Mutating a nanobody against a Cytophagales tetratricopeptide repeat protein

The starting design was a 115-residue nanobody set against a mostly helical surface of a tetratricopeptide repeat domain protein from Cytophagales. The target sequence may cover just one domain of that protein. All structures and binding outcomes here were computed, and none was measured.

Target sequence: MFTLKVRLLLGTAALLATVFSLFYQNYPSTILYIACIAVLVVGYYRNGTVWLALQQLRRQKYDKANEYLSEIKQPERLAKSQKGYYYFIKAFVAMSKDDIHTAETMFNQALEFGVRTQNNEALVYLHLADIKVVHKDKAAAEAYLQKLQALKYRANLQSFINEVNEGVAEL

Starting nanobody, numbered sequentially along the chain: QVQLQESGGGLVQPGGSLRLSCAASGSISDIRALGWYRQPPGKQREWVATITKKGKIHYADSVKGRFAISRDNAKNTVYLQMNDLKPEDTAVYYCNARTLVGESWGQGTQVTVSS

This is the structural model for those sequences.
């Protein structure tokens, strides 16, 4: 995945090469350069920088993840699964800034469009349950934990599951 | 990344006490909860205690009243005071740090409760 700056640089180079190859009537090279431009354009609209932002989220670099997301000018053009991860990452950026209301909204949007792995879906339910514990809504927290139990998730969520379960028990 | 280093393990007689320490370093601001787990010989790792960033404390039923978890924010260190130790408390004790997206583990410290 390339940043916006790298994509612009590559796109400019491909455009110049296309013009140059047309000027010299080198049609096989012109077709190749047009194909490269098409790949860059399709890659931008289908994939965007969401994958790069997700890598930064995994490294817990929330500000940098948000920088990558800000490079997406038209998030509505993202593929459905990419939209799910766009909101997933936005939710964690909001959580890192203690903006619980925005985080809850973004987590719900992530579920609506879907996240690819059951582990990421489980992580969303855990955070939503924890938010409901903070708001003392026991029934909603339990509903999210029940949805979590239907998923296969990695053992690395167990400490958070324990924490939320104890929080619910104290309501 | 969060790095965790445990210390304070050892050999102790039944009824004795030990205090485990876990120093956190690296991306400490990312930590949302600190806790202790243990893995008894031939068994799966089990949860022992958790202290959250906001100070909420939770214990497993098997250790309530005997173990106490605490935190020193100035030293970025979590402690586990283990009192009235029993042979079934023998295990490798692991420090755990929970973040928004995952968790980190220490390398573990051996606690042996034996005559």
């Amino acid at each position: 995945m390339f940043t916006l700056k790298v994509r612009l640089l590559l796109g400019t180079a491909a455009l110049l090469a296309t013009v140059f190859s047309l000027f010299y009537q080198n049609y096989p090279s012109t077709i190749l350069y047009i194909a490269c431009i098409a790949v860059l354009v399709v890659g931008y609209y289908r994939n965007g920088t969401v994958w790069l932002a997700l890598q930064q989220l995994r490294r817990q670099k929330y500000d940098k993840a948000n920088e990558y997301l800000s490079e997406i000018k038209q998030p509505e053009r993202l593929a459905k699964s990419q939209k799910g991860y766009y909101y997933f990452i936005k939710a964690f950026v909001a959580m890192s800034k203690d903006d619980i209301h925005t985080a809850e909204t973004m987590f719900n949007q992530a579920l609506e469009f879907g996240v690819r792995t059951q582990n990421n879906e489980a992580l969303v339910y855990l955070h939503l349950a924890d938010i409901k514990v903070v708001h003392k809504d026991k029934a909603a927290a339990e509903a999210y934990l029940q949805k979590l139990q239907a998923l296969k998730y990695r053992a690395n969520l167990q400490s958070f599951i324990n924490e939320v379960n104890e929080g619910v028990a104290e309501l | 990344q969060v790095q965790l280093q445990e210390s304070g393990g050892g050999l102790v007689q039944p009824g004795g006490s030990l205090r485990l320490s876990c120093a956190a370093s690296g991306s400490i601001s990312d930590i949302r909860a600190l806790g202790w787990y243990r893995q008894p010989p031939g068994k799966q790792r089990e949860w022992v205690a958790t202290i959250t960033k906001k100070g909420k404390i939770h214990y497993a039923d098997s250790v309530k009243g005997r173990f106490a978890i605490s935190r020193d924010n100035a030293k970025n260190t979590v402690y586990l005071q283990m009192n009235d130790l029993k042979p079934e408390d023998t295990a490798v004790y692991y420090c755990n740090a929970r973040t928004l997206v995952g968790e980190s583990w220490g390398q573990g410290t051996q606690v042996t409760v034996s005559s």

From CDR3, Leu100 lay against the target's Tyr62, Phe92, Met95, Ser96 and His127, with a backbone hydrogen bond to the histidine. The binder's Val101 met target Leu57, Gln60 and Phe92, and its Thr99 hydrogen-bonded to Gln60. Much of the remaining interface followed the target helix from Asn156 to Glu170. The binder's Glu103, Arg98, Thr52, His58 and Lys56 lined this helix, joined by Tyr37 and Trp47 from the framework. Each mutant was made from the current lead, initially this design, and compared with it.

N96T+R98M was predicted to impair binding severely. The binder's Arg98 had rested on target Phe160 and formed a salt bridge with Glu163. Methionine kept the packing but had no charge for the bridge, while Thr96 lost the asparagine's faint contact with target Ser159. The pose shifted, giving binder Arg32 a salt bridge to target Asp130 but breaking the hydrogen bond from His58 to target Glu170. The lost charge was a plausible cause, though the two mutations were not separated.

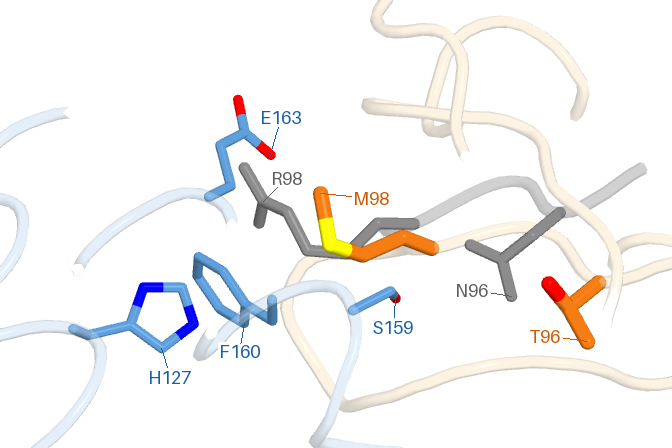
R98M and N96T near target His127, Ser159, Phe160 and Glu163, with old side chains in gray, new ones in orange and target residues in blue. In every panel, a dashed line is a polar contact in that particular model; the text counts only contacts that most of the models share.

With R98W+E103R, predicted affinity also fell steeply. Tryptophan could not replace the arginine's salt bridge to target Glu163, and the other mutation reversed the charge of Glu103, which had touched target Asn156 and hydrogen-bonded to Ser159. No reliable pose emerged, so there were no new contacts to interpret.

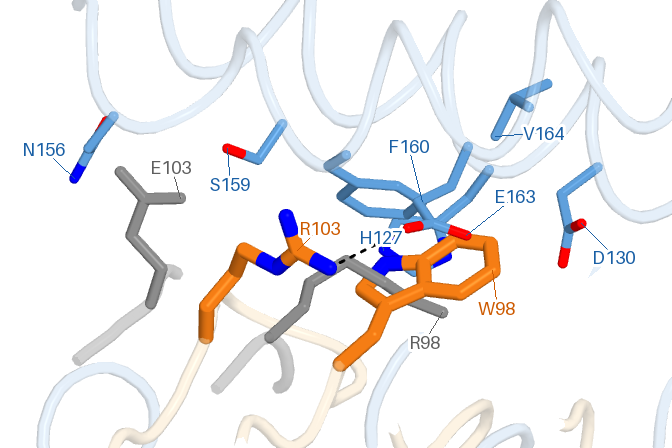
R98W and E103R with target residues including Asn156, Ser159, Phe160 and Glu163.

K56R+V101G was predicted to bind worse. Lys56 had formed a salt bridge with target Glu170, but arginine found no stable partner despite its matching charge. Glycine gave up the valine's packing against target Leu57, Gln60 and Phe92, and only grazed Tyr62, Phe92 and Leu123. Either loss could have been responsible.

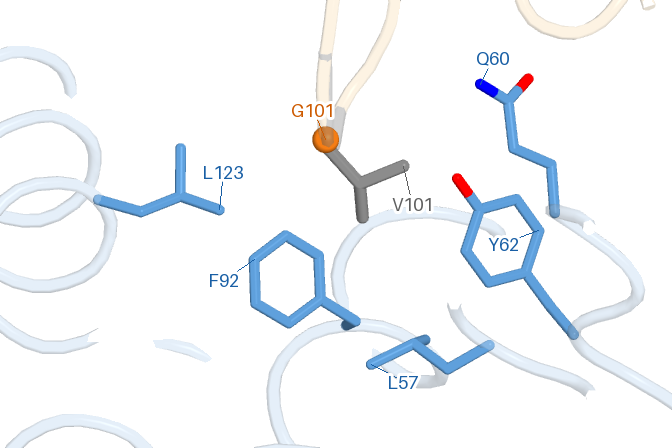
V101G with target Leu57, Gln60, Tyr62, Phe92 and Leu123.

D30E+T52V was predicted to improve binding and became the current lead. In CDR1, Asp30 had scarcely reached target Gln60 and Tyr62, whereas glutamate, one methylene longer, settled against both. In CDR2, valine lay against target Glu163 as threonine had, with a methyl in place of the hydroxyl. The binder's Glu103 also gained a hydrogen bond to the backbone of target Ser159. The extra reach was an attractive explanation, but neither mutation was tested alone.

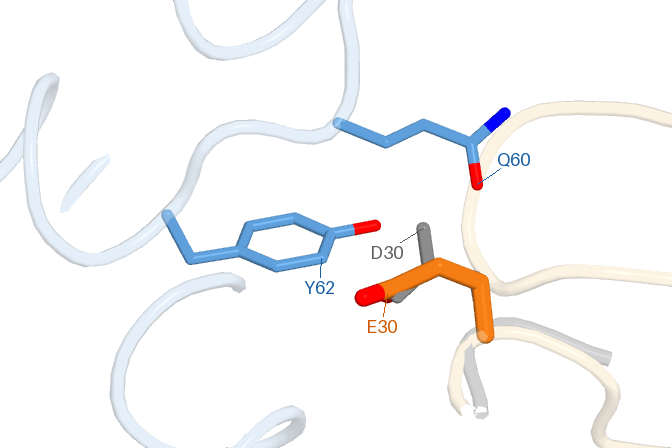
D30E beside target Gln60 and Tyr62.

Predicted affinity dropped sharply with Y59N+E103D. Tyr59 in CDR2 had only brushed target Glu166, and asparagine made no lasting contact. Asp103 still touched target Asn156 but lost the glutamate's hydrogen bonds to Ser159, including the backbone one, and binder Glu30 came away from target Tyr62. Aspartate was probably too short, although the change at 59 may have contributed.

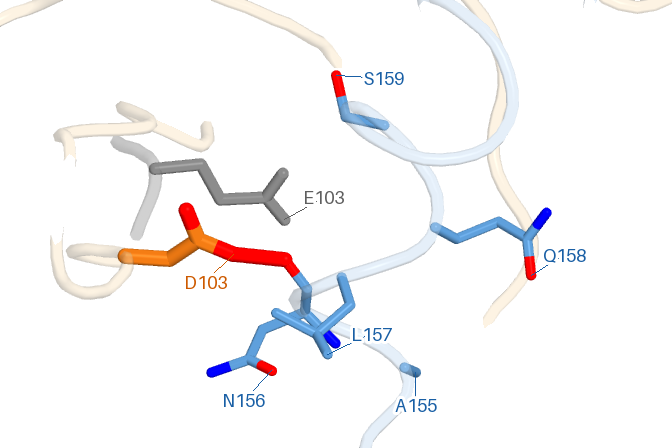
E103D beside the target stretch from Ala155 to Ser159.

L100W alone was predicted to weaken binding greatly. Leucine had fitted among target Tyr62, Phe92, Met95, Ser96 and His127, and with tryptophan the complex could not be placed with confidence. The likeliest reading was that this largely hydrophobic pocket had no room for a rigid indole.

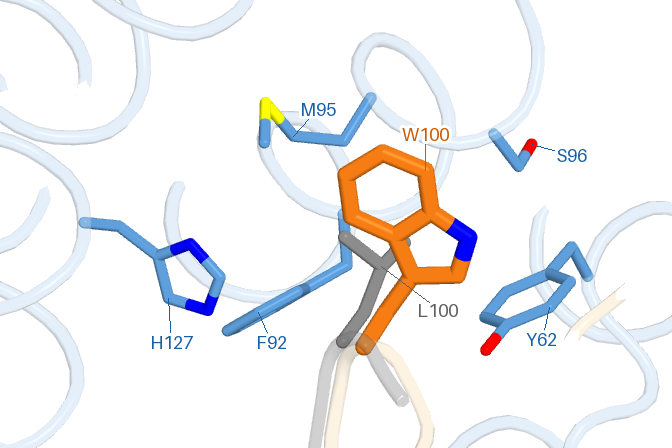
L100W among target Tyr62, Phe92, Met95, Ser96 and His127.

E103I was likewise predicted to bind far worse. Isoleucine stayed against target Asn156, but its hydrocarbon side chain could not hydrogen-bond to Ser159. The binder's Tyr37 switched its own hydrogen bond from target Asn162 to the Ser159 backbone, without making up the loss. As with aspartate, touching Asn156 seemed insufficient without a polar group that reached Ser159.

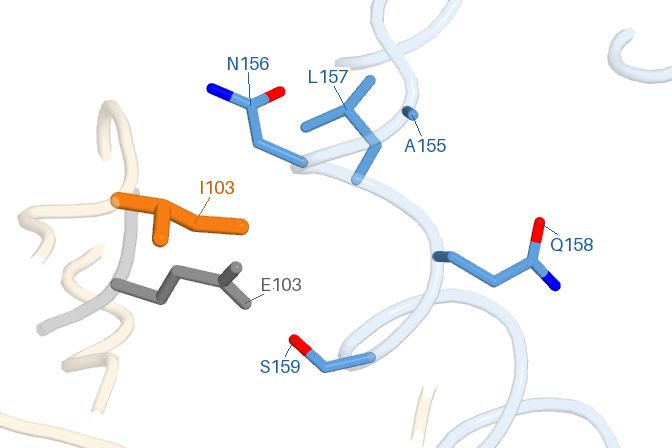
E103I beside the target stretch from Ala155 to Ser159.

H58Y raised predicted affinity and was carried forward. The CDR2 histidine had lain on target Glu166 and hydrogen-bonded to Glu170. Tyrosine gave up that bond but spread across Glu166, Gly167 and Glu170. A glycine leaves an open patch on a helix surface, and covering it with a larger ring probably outweighed the lost bond.

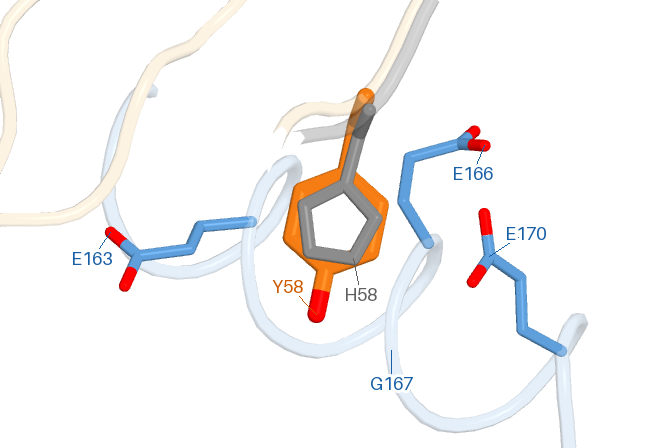
H58Y with target Glu163, Glu166, Gly167 and Glu170.

R98L was predicted to impair binding heavily, and yielded no dependable pose. Leucine might have suited target Phe160, but it offered nothing to Glu163. This single mutation showed that replacing the arginine could be very costly by itself.

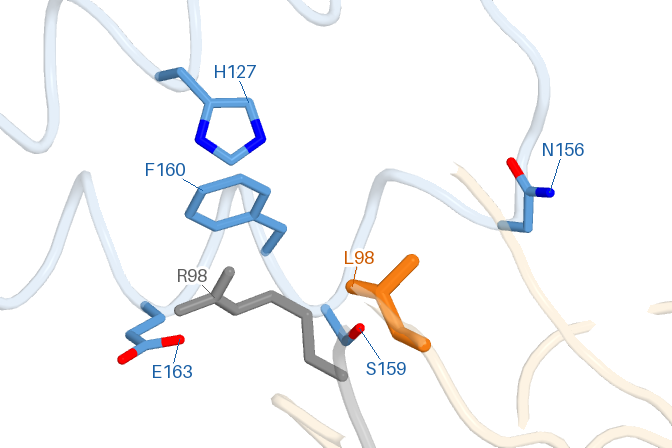
R98L with target His127, Asn156, Ser159, Phe160 and Glu163.

For Y58K+N96T, predicted affinity fell a long way. Lysine made a salt bridge with target Glu166 but abandoned the tyrosine's contacts with Gly167 and Glu170. Asn96 in CDR3 had by now formed a hydrogen bond to target Ser159, which threonine lost. In the framework, Trp47 left target Glu166 and Tyr37 lost its bond to Asn162. Whichever mutation mattered more, a new salt bridge did not compensate.

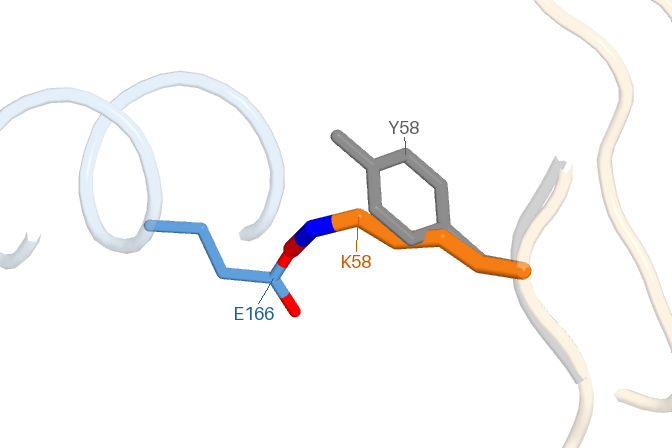
Y58K beside target Glu166, with the old binder laid onto the new pose.

R32T+Y58F was predicted to bind much worse. Arg32 in CDR1 had lightly touched target Met95, Ser96 and Asp98, while threonine held no contact. Phenylalanine lay on target Glu163 and Glu166, no longer covering Gly167 and Glu170. The binder's Trp47 and Asn96 lost their contacts with the same helix, and Tyr37 moved its hydrogen bond from Asn162 to the Ser159 backbone. With both positions changed, the missing tyrosine hydroxyl could not be singled out.

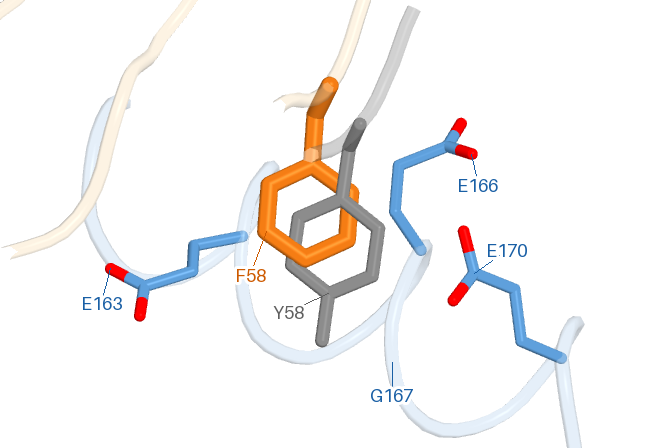
Y58F with target Glu163, Glu166, Gly167 and Glu170.

G102D was predicted to strengthen binding, and joined D30E, T52V and H58Y in the current lead. The CDR3 glycine had only skimmed target Asn156, whereas aspartate hydrogen-bonded to it. A carboxylate is a good acceptor for an asparagine amide, which probably explained the gain. At target Asn162, packing by binder Trp47 replaced the hydrogen bond from Tyr37.

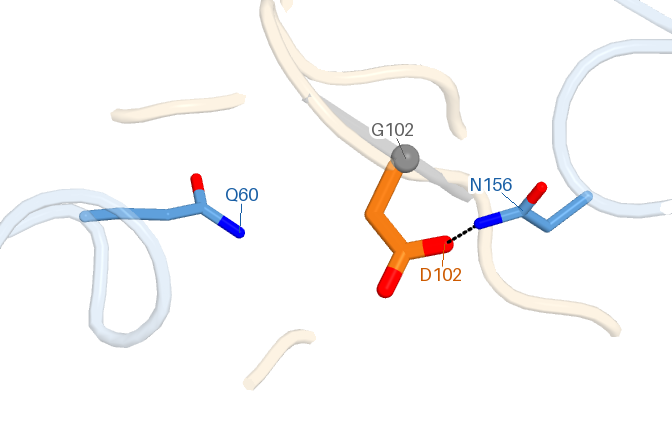
G102D with target Gln60 and Asn156.

V52R+I57K left predicted affinity about where it was, and was not kept. Arg52 retained the valine's packing on target Glu163 and added salt bridges to it and to Asp130. Lys57, like the isoleucine, hardly touched target Glu170. The binder's Tyr37 regained its bond to target Asn162, but Glu30 left Gln60 and Asn96 lost its bond to Ser159. These losses, or the cost of stripping water from charged groups, may have offset the new bridges.

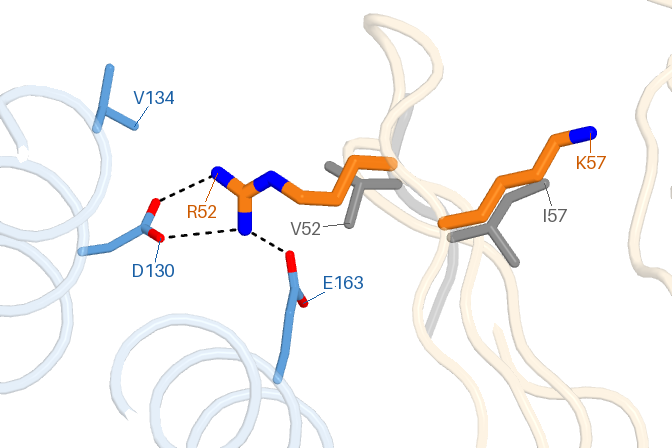
V52R and I57K with target Asp130, Val134 and Glu163.

V101L also made little difference to predicted binding, so valine stayed. In the current lead it sat against target Gln60, Phe92 and Leu123, while leucine met Leu57 and Phe92. At target Asn162, the Tyr37 bond returned and the Trp47 contact went. Either aliphatic side chain appeared adequate beside Phe92.

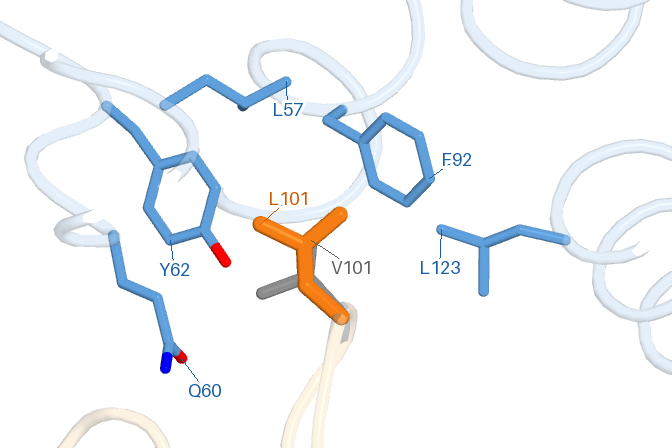
V101L with target Leu57, Gln60, Tyr62, Phe92 and Leu123.

E30Y lowered predicted affinity. Glu30 by this stage rested on target Gln60 alone, whereas tyrosine lay against both Gln60 and Tyr62, and binder Tyr37 recovered its bond to target Asn162. The contacts did not explain the decline.

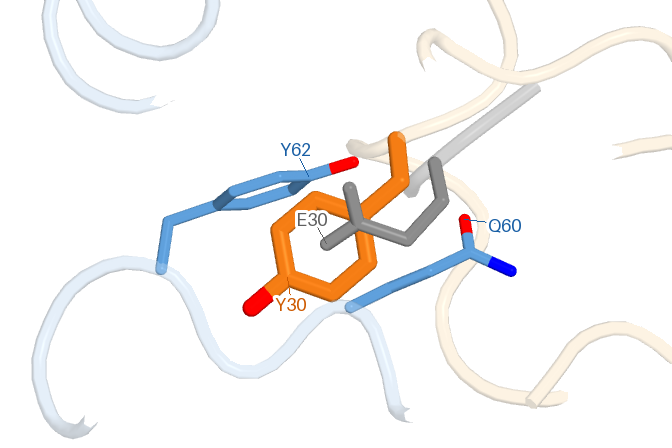
E30Y beside target Gln60 and Tyr62.

R98K was predicted to impair binding drastically. Although lysine kept the positive charge, no trustworthy pose was found. Arginine's longer reach and flat guanidinium group were probably what allowed it to engage target Phe160 and Glu163 together.

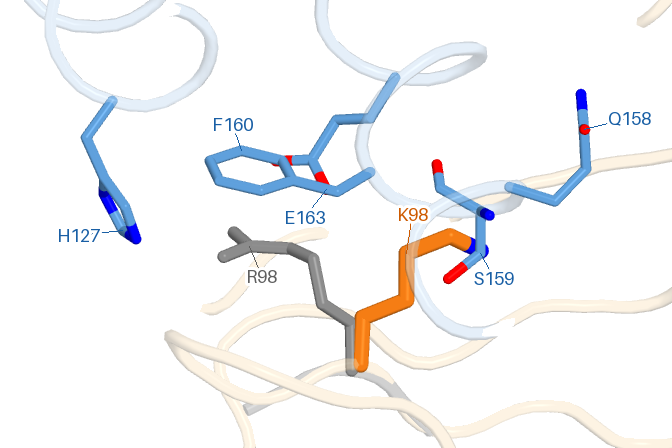
R98K near target His127, Gln158, Ser159, Phe160 and Glu163, with the mutant laid onto the earlier design's pose.

With R32T on its own, predicted affinity fell markedly. The arginine's light contacts with target Met95, Ser96 and Asp98 vanished, and Tyr37 again replaced Trp47 at target Asn162. Such small changes did not account for so large a loss, though Arg32 may have supported the loops or supplied charge near an acidic surface. This mutation could also have explained much of the R32T+Y58F result.

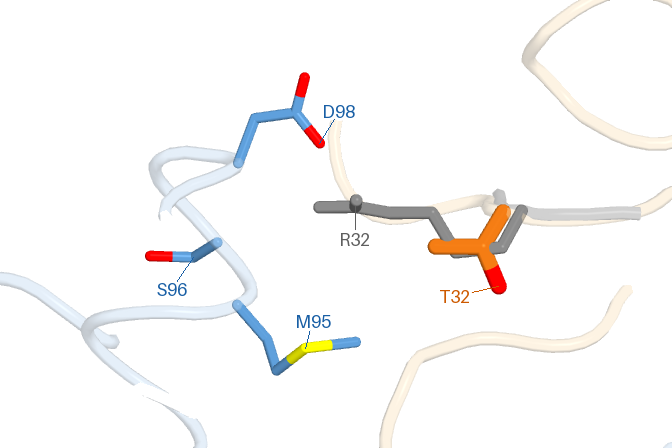
R32T with target Met95, Ser96 and Asp98.

The best design overall was D30E+T52V+H58Y+G102D. It was predicted to bind far better than the starting nanobody, and its interface was modelled with confidence.

Final sequence: QVQLQESGGGLVQPGGSLRLSCAASGSISEIRALGWYRQPPGKQREWVATIVKKGKIYYADSVKGRFAISRDNAKNTVYLQMNDLKPEDTAVYYCNARTLVDESWGQGTQVTVSS

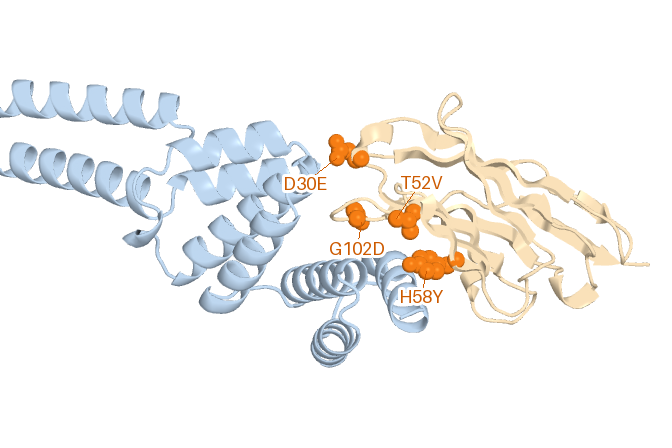
The whole final complex, with the target in pale blue, the binder in pale orange and the side chains that differ from the start as orange spheres.

For this target, the predictions favored a binder that filled the pocket around Phe92 and followed the neighboring acidic helix closely. In CDR3, that meant leucine at 100, valine or leucine at 101, and arginine at 98 against target Phe160 and Glu163. Aspartate at binder position 102 suited target Asn156, and glutamate at 103 had the length to reach Ser159. Farther along the helix, tyrosine at binder position 58 covered target Glu166, Gly167 and Glu170, with Lys56 supplying a salt bridge. The binder's Glu30 and Val52 were favored as a pair, and its Arg32 was worth keeping despite its slight contacts.

The predictions argued against tryptophan at binder position 100, isoleucine at 103, tyrosine at 30, threonine at 32 and every replacement tried for Arg98, even lysine. Nor did they reward the mutants that added positive charge along the acidic helix, where the shape and reach of a side chain seemed to matter as much as its charge.